Refining a minibinder against a bacterial helical backbone metal receptor

The target is a bacterial helical backbone metal receptor.

Target sequence: KENLITPNPKLRACYLIWKDPYMTVGADTFIHDMLSHCGFENVFGNQLRYPVITVDDIRKANPSHLFLSSEPYPFSEKHIEALQKEFPITNIQFV

Starting binder sequence: PSALARRFTEARRQAIKLFSKEAGGRASEETIDRFEARLEQILAKMKRSPLSGADFSRLERNIRNLKRLLDRIRRSGGKVTPESRIDLYETLLQ

In silico complex, binder last:
């Protein structure tokens, strides 16, 4: 029986869609599908809908990329600054 | 994409703006009824206009999803939760 290991691991991402509390997107969302289409693994893709998560949850999942948008929660540069302090080596971007 | 699909997309964007107040805001029954009536107008125009089978199915599904969202908001006394705002945004992306 053939055992194959995928040679191109996906970059691991977390998409933040809300704050206070932080909320992310699960496997049944359009954003999850978009992340997959762009070559990212959603580190919270084992959950559904919009899970509430903490900074510790994100730290444990250890994504290489953290994406934010200005809608529906109005994330801004101050939010990126705060998150970058918590995750100094993570690539944090607006999308 | 038909003119009707564009009108629905505009209606969804307007709904996001209408409900994009602070988390935990409330929508009046009048606001919910007005938006629901607009969705019914779009659905009625779909029946009078030729659409491809795939376009019809997608638009009809999106309208049903928005109606379910409006019912959820109505049943909560008008509370527009973060989940509801995210649902609106997710629908807009599709």
């Amino acid at each position: 029986k053939e055992n194959l290991i995928t040679p191109n691991p996906k970059l691991r991402a977390c998409y933040l869609i809300w704050k206070d509390p932080y909320m992310t997107v699960g496997a049944d969302t359009f954003i999850h599908d978009m992340l997959s289409h762009c070559g990212f693994e959603n580190v919270f893709g084992n959950q559904l809908r919009y899970p509430v998560i903490t900074v510790d949850d994100i730290r444990k999942a250890n994504p290489s990329h953290l994406f934010l948008s200005s809608e529906p929660y109005p994330f801004s540069e101050k939010h990126i600054e705060a998150l970058q302090k918590e995750f100094p080596i993570t690539n944090i971007q607006f999308v | 994409p038909s003119a009707l699909a564009r009108r629905f997309t505009e209606a969804r964007r307007q709904a996001i703006k209408l409900f994009s107040k602070e988390a935990g805001g409330r929508a009046s029954e009048e606001t919910i009824d007005r938006f629901e009536a607009r969705l019914e107008q779009i659905l009625a125009k779909m029946k009078r206009s030729p659409l491809s089978g795939a376009d019809f199915s997608r638009l009809e599904r999106n309208i049903r999803n928005l109606k379910r969202l409006l019912d959820r908001i109505r049943r909560s006394g008008g509370k527009v939760t973060p989940e509801s705002r995210i649902d609106l945004y997710e629908t807009l992306l599709q």

All structures and binding effects described here are computed rather than measured.

For the first candidate, carrying L93->T and Q94->Y, the predicted affinity declines. In the parent, meaning the best design so far, binder L93 on helix 4 rests against target F30 and I31, and binder Q94 also touches F30. The candidate cannot be placed reliably on the target. A small, polar threonine may cover this hydrophobic patch poorly, but either substitution could be responsible, and neither is kept.

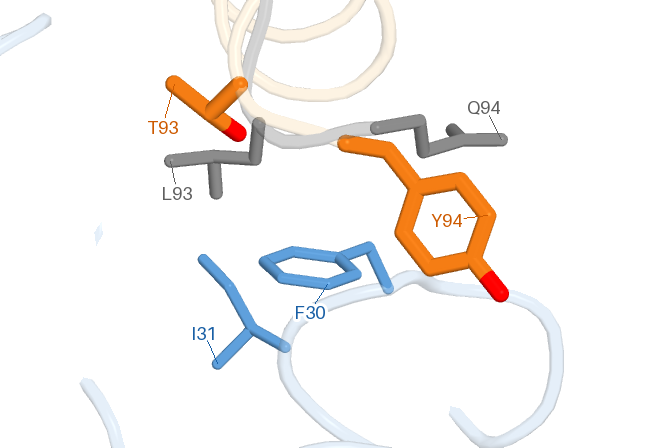
L93->T and Q94->Y near target F30 and I31, with old side chains in gray, new ones in orange and target residues in blue. Only one of the repeated predictions is pictured each time, with dashes for its possible hydrogen bonds; the text counts only contacts that most of the models share.

With L66->I and L93->P, the computed affinity falls. Binder L66, on helix 3, has no lasting contact with the target, and the candidate's binding position is uncertain. Proline lacks a backbone amide hydrogen and could distort the end of helix 4 beside target F30 and I31, although an effect from position 66 cannot be excluded.

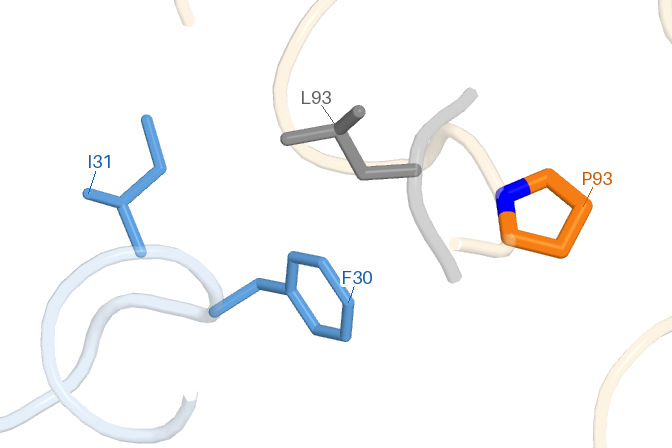
L93->P beside target F30 and I31.

The candidate with E83->K and L93->M is dropped, as it is predicted to bind far worse. Binder E83 normally lies against target Y50, and lysine reverses its charge. Methionine keeps position 93 hydrophobic but is more flexible than leucine. No dependable complex emerges to show which change matters more.

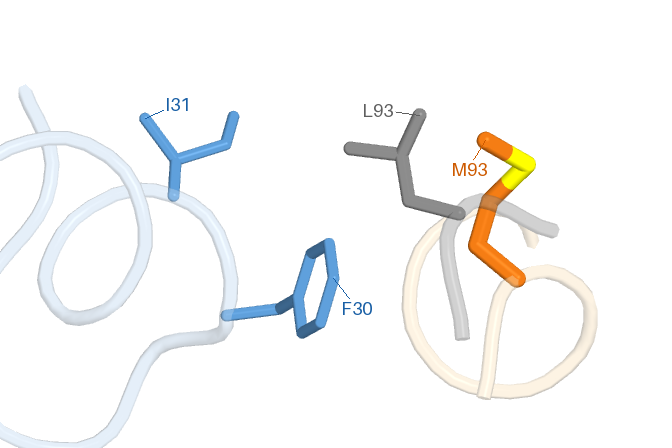
L93->M near target F30 and I31, with the candidate laid onto the parent's pose.

When R85->K and L93->H are present, the binder's hold is expected to loosen. In the parent, binder R85 leans on target W18, while the candidate has no well-defined placement. Lysine keeps the charge but lacks the flat guanidinium group that suits an aromatic ring, and histidine brings polarity to target F30 and I31. Both are plausible costs.

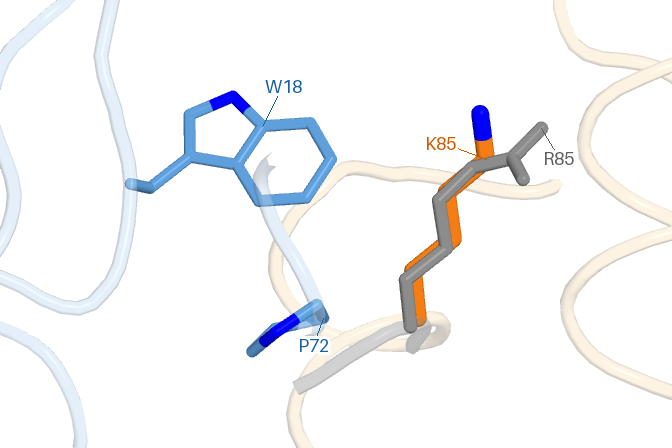
R85->K near target W18 and P72.

Under L93->I, predicted binding is essentially unaffected. Isoleucine touches target F30 and I31 just as leucine does, suggesting that a hydrophobic side chain of this size serves however it branches. With nothing gained, the parent keeps L93.

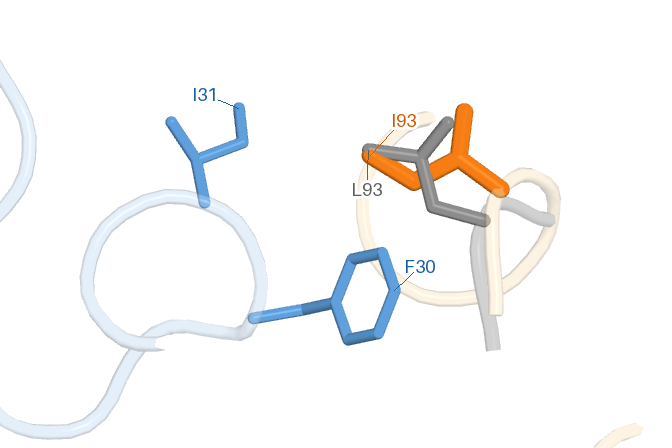
L93->I beside target F30 and I31.

For the candidate with P82->Y and E90->T, the modelled affinity declines sharply. In the parent, binder P82 sits against target W18. Binder E90 fits against target T29, F30 and I31 and hydrogen bonds to the backbone of the last two. The candidate finds no convincing fit, perhaps because tyrosine is too bulky, threonine too short, or both.

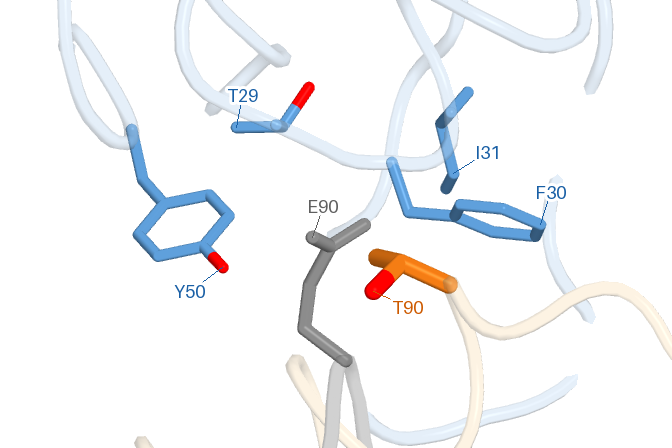
E90->T among target T29, F30, I31 and Y50.

With E83->P and Y89->F, the predicted affinity falls steeply, and the bound arrangement becomes uncertain. Proline replaces the glutamate that meets target Y50 and restricts the backbone. Phenylalanine removes only the hydroxyl from binder Y89, which contacts target I17, E71 and P72. This pairing cannot separate their effects.

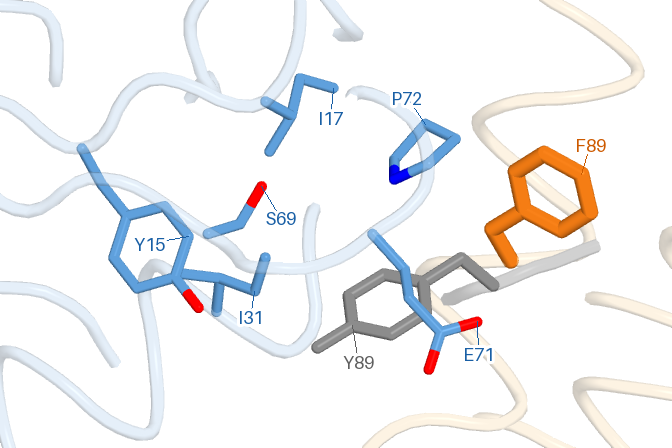
Y89->F with nearby target residues, including I17, E71 and P72.

The candidate with D87->T and E90->D is discarded, with far weaker computed binding and no trustworthy placement. In the parent, binder D87 forms a salt bridge with target R49, and both touches and hydrogen bonds to target Y50. Neutral threonine cannot form that salt bridge, while aspartate at 90 keeps its charge but has one carbon less to reach the target backbone. Two polar anchors may therefore be weakened at once.

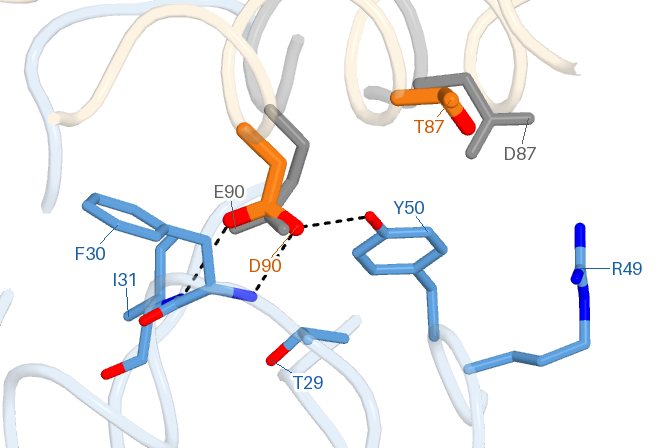
D87->T and E90->D near target T29, F30, I31, R49 and Y50.

Provided S84->D is the only change, the binder's hold is expected to stay about the same. Neither serine nor aspartate makes a persistent target contact from this spot on helix 4, so the added charge apparently has no partner. The substitution is not carried forward.

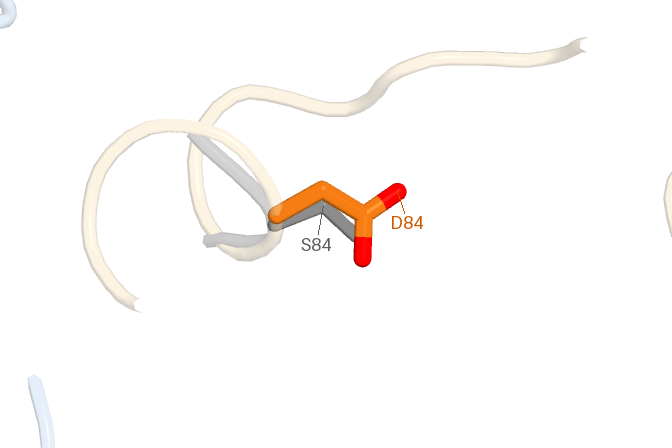
S84->D, with no target residue close enough to draw.

Under R85->Q and E90->F, predicted binding is far worse, and no reliable complex forms in the model. Phenylalanine might seem to suit target F30 and I31, but its ring cannot replace glutamate's hydrogen bonds to their backbone. Glutamine also offers target W18 less surface than arginine, so the loss may be shared.

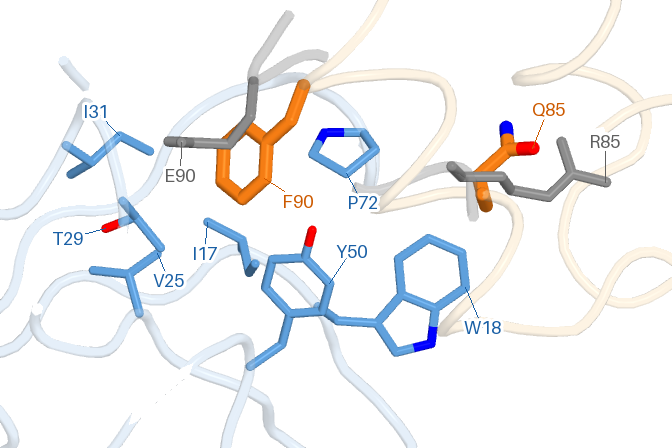
R85->Q and E90->F with nearby target residues, including W18, T29 and I31.

For the E90->S candidate, the computed affinity declines greatly. This single change is enough to leave the binder without a clear position on the target. Serine can form hydrogen bonds, but it is short and neutral. The backbone at target F30 and I31 probably calls for glutamate's combination of reach and negative charge.

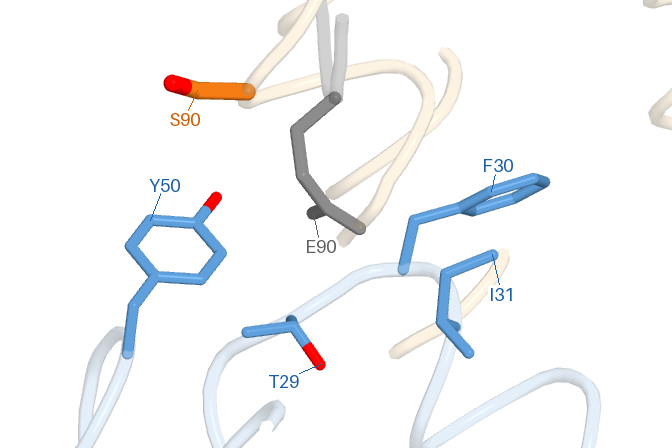
E90->S among target T29, F30, I31 and Y50.

With E90->D and L93->I, the predicted affinity falls a long way, and the docking is again unresolved. Since L93->I alone is neutral, suspicion rests on the aspartate. Charge by itself appears insufficient: the carboxylate probably has to extend far enough to meet the backbone of target F30 and I31.

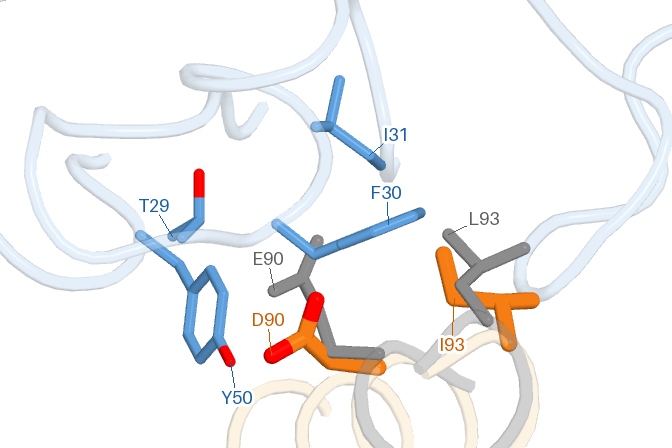
E90->D and L93->I near target T29, F30, I31 and Y50.

The P82->G candidate is set aside, as its modelled binding is far worse and its placement doubtful. Glycine removes the ring that rests on target W18 and frees the backbone near the beginning of helix 4. Lost packing, lost rigidity or both could explain the result.

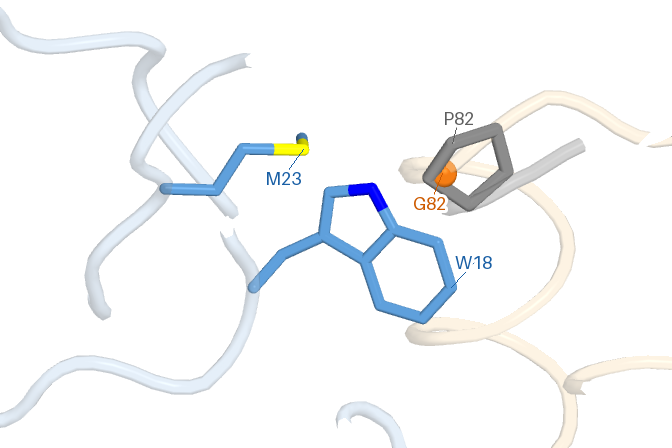
P82->G beside target W18 and M23.

When E83->K is present alone, the binder's hold is predicted to loosen greatly, leaving no settled complex. Lysine may disturb the contact with target Y50, and it puts a positive charge in the neighborhood of target R49. This substitution could by itself account for the earlier loss alongside L93->M, so methionine's own effect remains unknown.

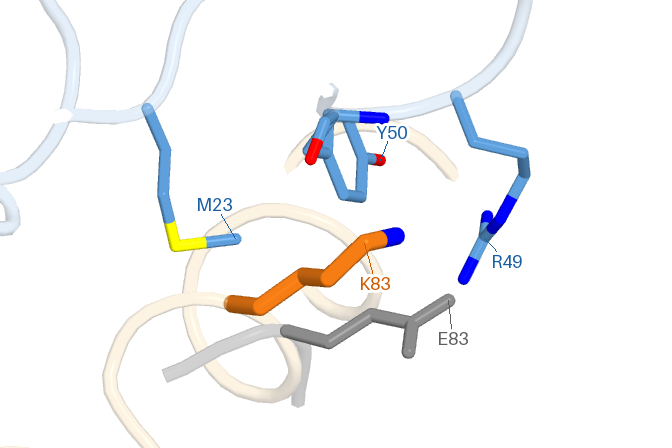
E83->K near target M23, R49 and Y50, with the candidate laid onto the parent's pose.

Under R12->M, predicted binding is far better, and this candidate becomes the parent. Binder position 12 lies on helix 1, where neither arginine nor methionine has a steady contact with the target. The gains appear on helix 4: binder P82 now also touches target M23, and binder I86 reaches target P72. Methionine may alter how the binder's helices pack and so seat helix 4 better, but the contacts do not establish a mechanism.

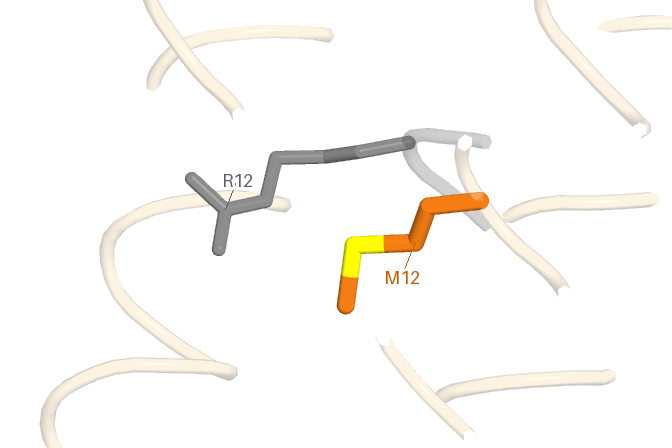
R12->M, with no target residue close enough to draw.

For the candidate adding L88->F and Y89->F, the predicted affinity improves, and both substitutions join M12 in the parent. Binder position 88 makes no lasting target contact before or after, and binder F89 meets target I17, E71 and P72 as tyrosine did. The hydroxyl thus seems dispensable here. The unchanged contacts do not explain the gain, and neither substitution can take the credit alone.

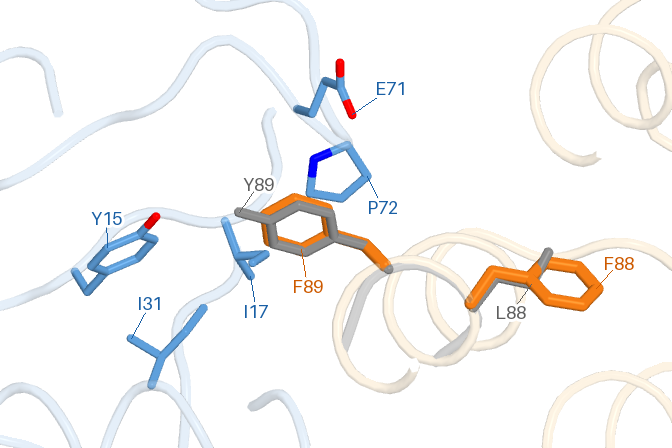
L88->F and Y89->F with nearby target residues, including I17, E71 and P72.

With E83->P, the computed affinity falls far below that of the new parent. Binder E83 lies against target M23 and Y50 in that parent, whereas the proline candidate cannot be positioned with confidence. Proline may cost packing and charge, or strain the helix. The result also points to E83->P as the likelier cause of the earlier loss alongside Y89->F.

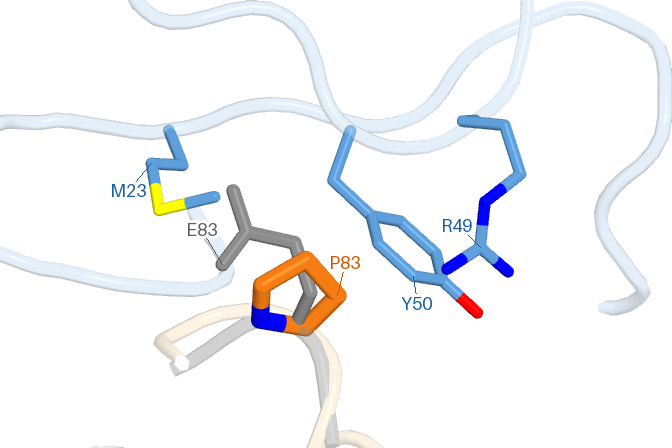
E83->P near target M23, R49 and Y50, with the candidate laid onto the parent's pose.

The best design overall carries R12->M, L88->F and Y89->F. It is predicted to bind far better than the starting binder, with a confidently modelled interface.

Final binder sequence: PSALARRFTEAMRQAIKLFSKEAGGRASEETIDRFEARLEQILAKMKRSPLSGADFSRLERNIRNLKRLLDRIRRSGGKVTPESRIDFFETLLQ

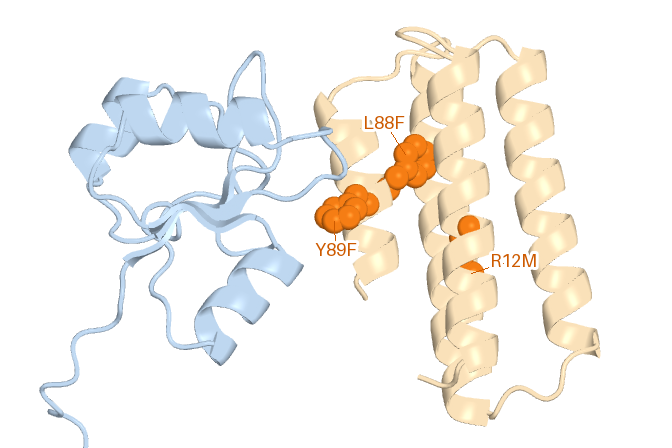
The final complex, with the target in pale blue, the binder in pale orange and the side chains from R12->M, L88->F and Y89->F as orange spheres.

The predictions favor a binder that meets this target through helix 4, with hydrophobic packing around well-placed acids. Binder P82 and R85 lie against target W18, and binder I86, never varied, spans target I17, W18, M23, Y50 and P72. An aromatic ring at binder position 89 covers target I17, E71 and P72, while leucine or isoleucine at 93 suits target F30 and I31. Among the binder's acids, the evidence is clearest for glutamate at 90, reaching the backbone of target F30 and I31, and glutamate at 83, beside target M23 and Y50. Binder D87 pairs with target R49 and Y50 and looks worth keeping, though it is never changed alone.

Away from that face, the predictions favor methionine at binder position 12, and phenylalanine at 88 when accompanied by F89. The final model also shows a salt bridge from binder R13 to target E71, and binder R72 close to the like-charged target R49, both of untested importance. The changes to avoid are shortening binder E90, placing lysine or proline at 83, and placing glycine at 82. Polar residues and proline at 93 also look unfavorable, although that evidence comes only from paired substitutions.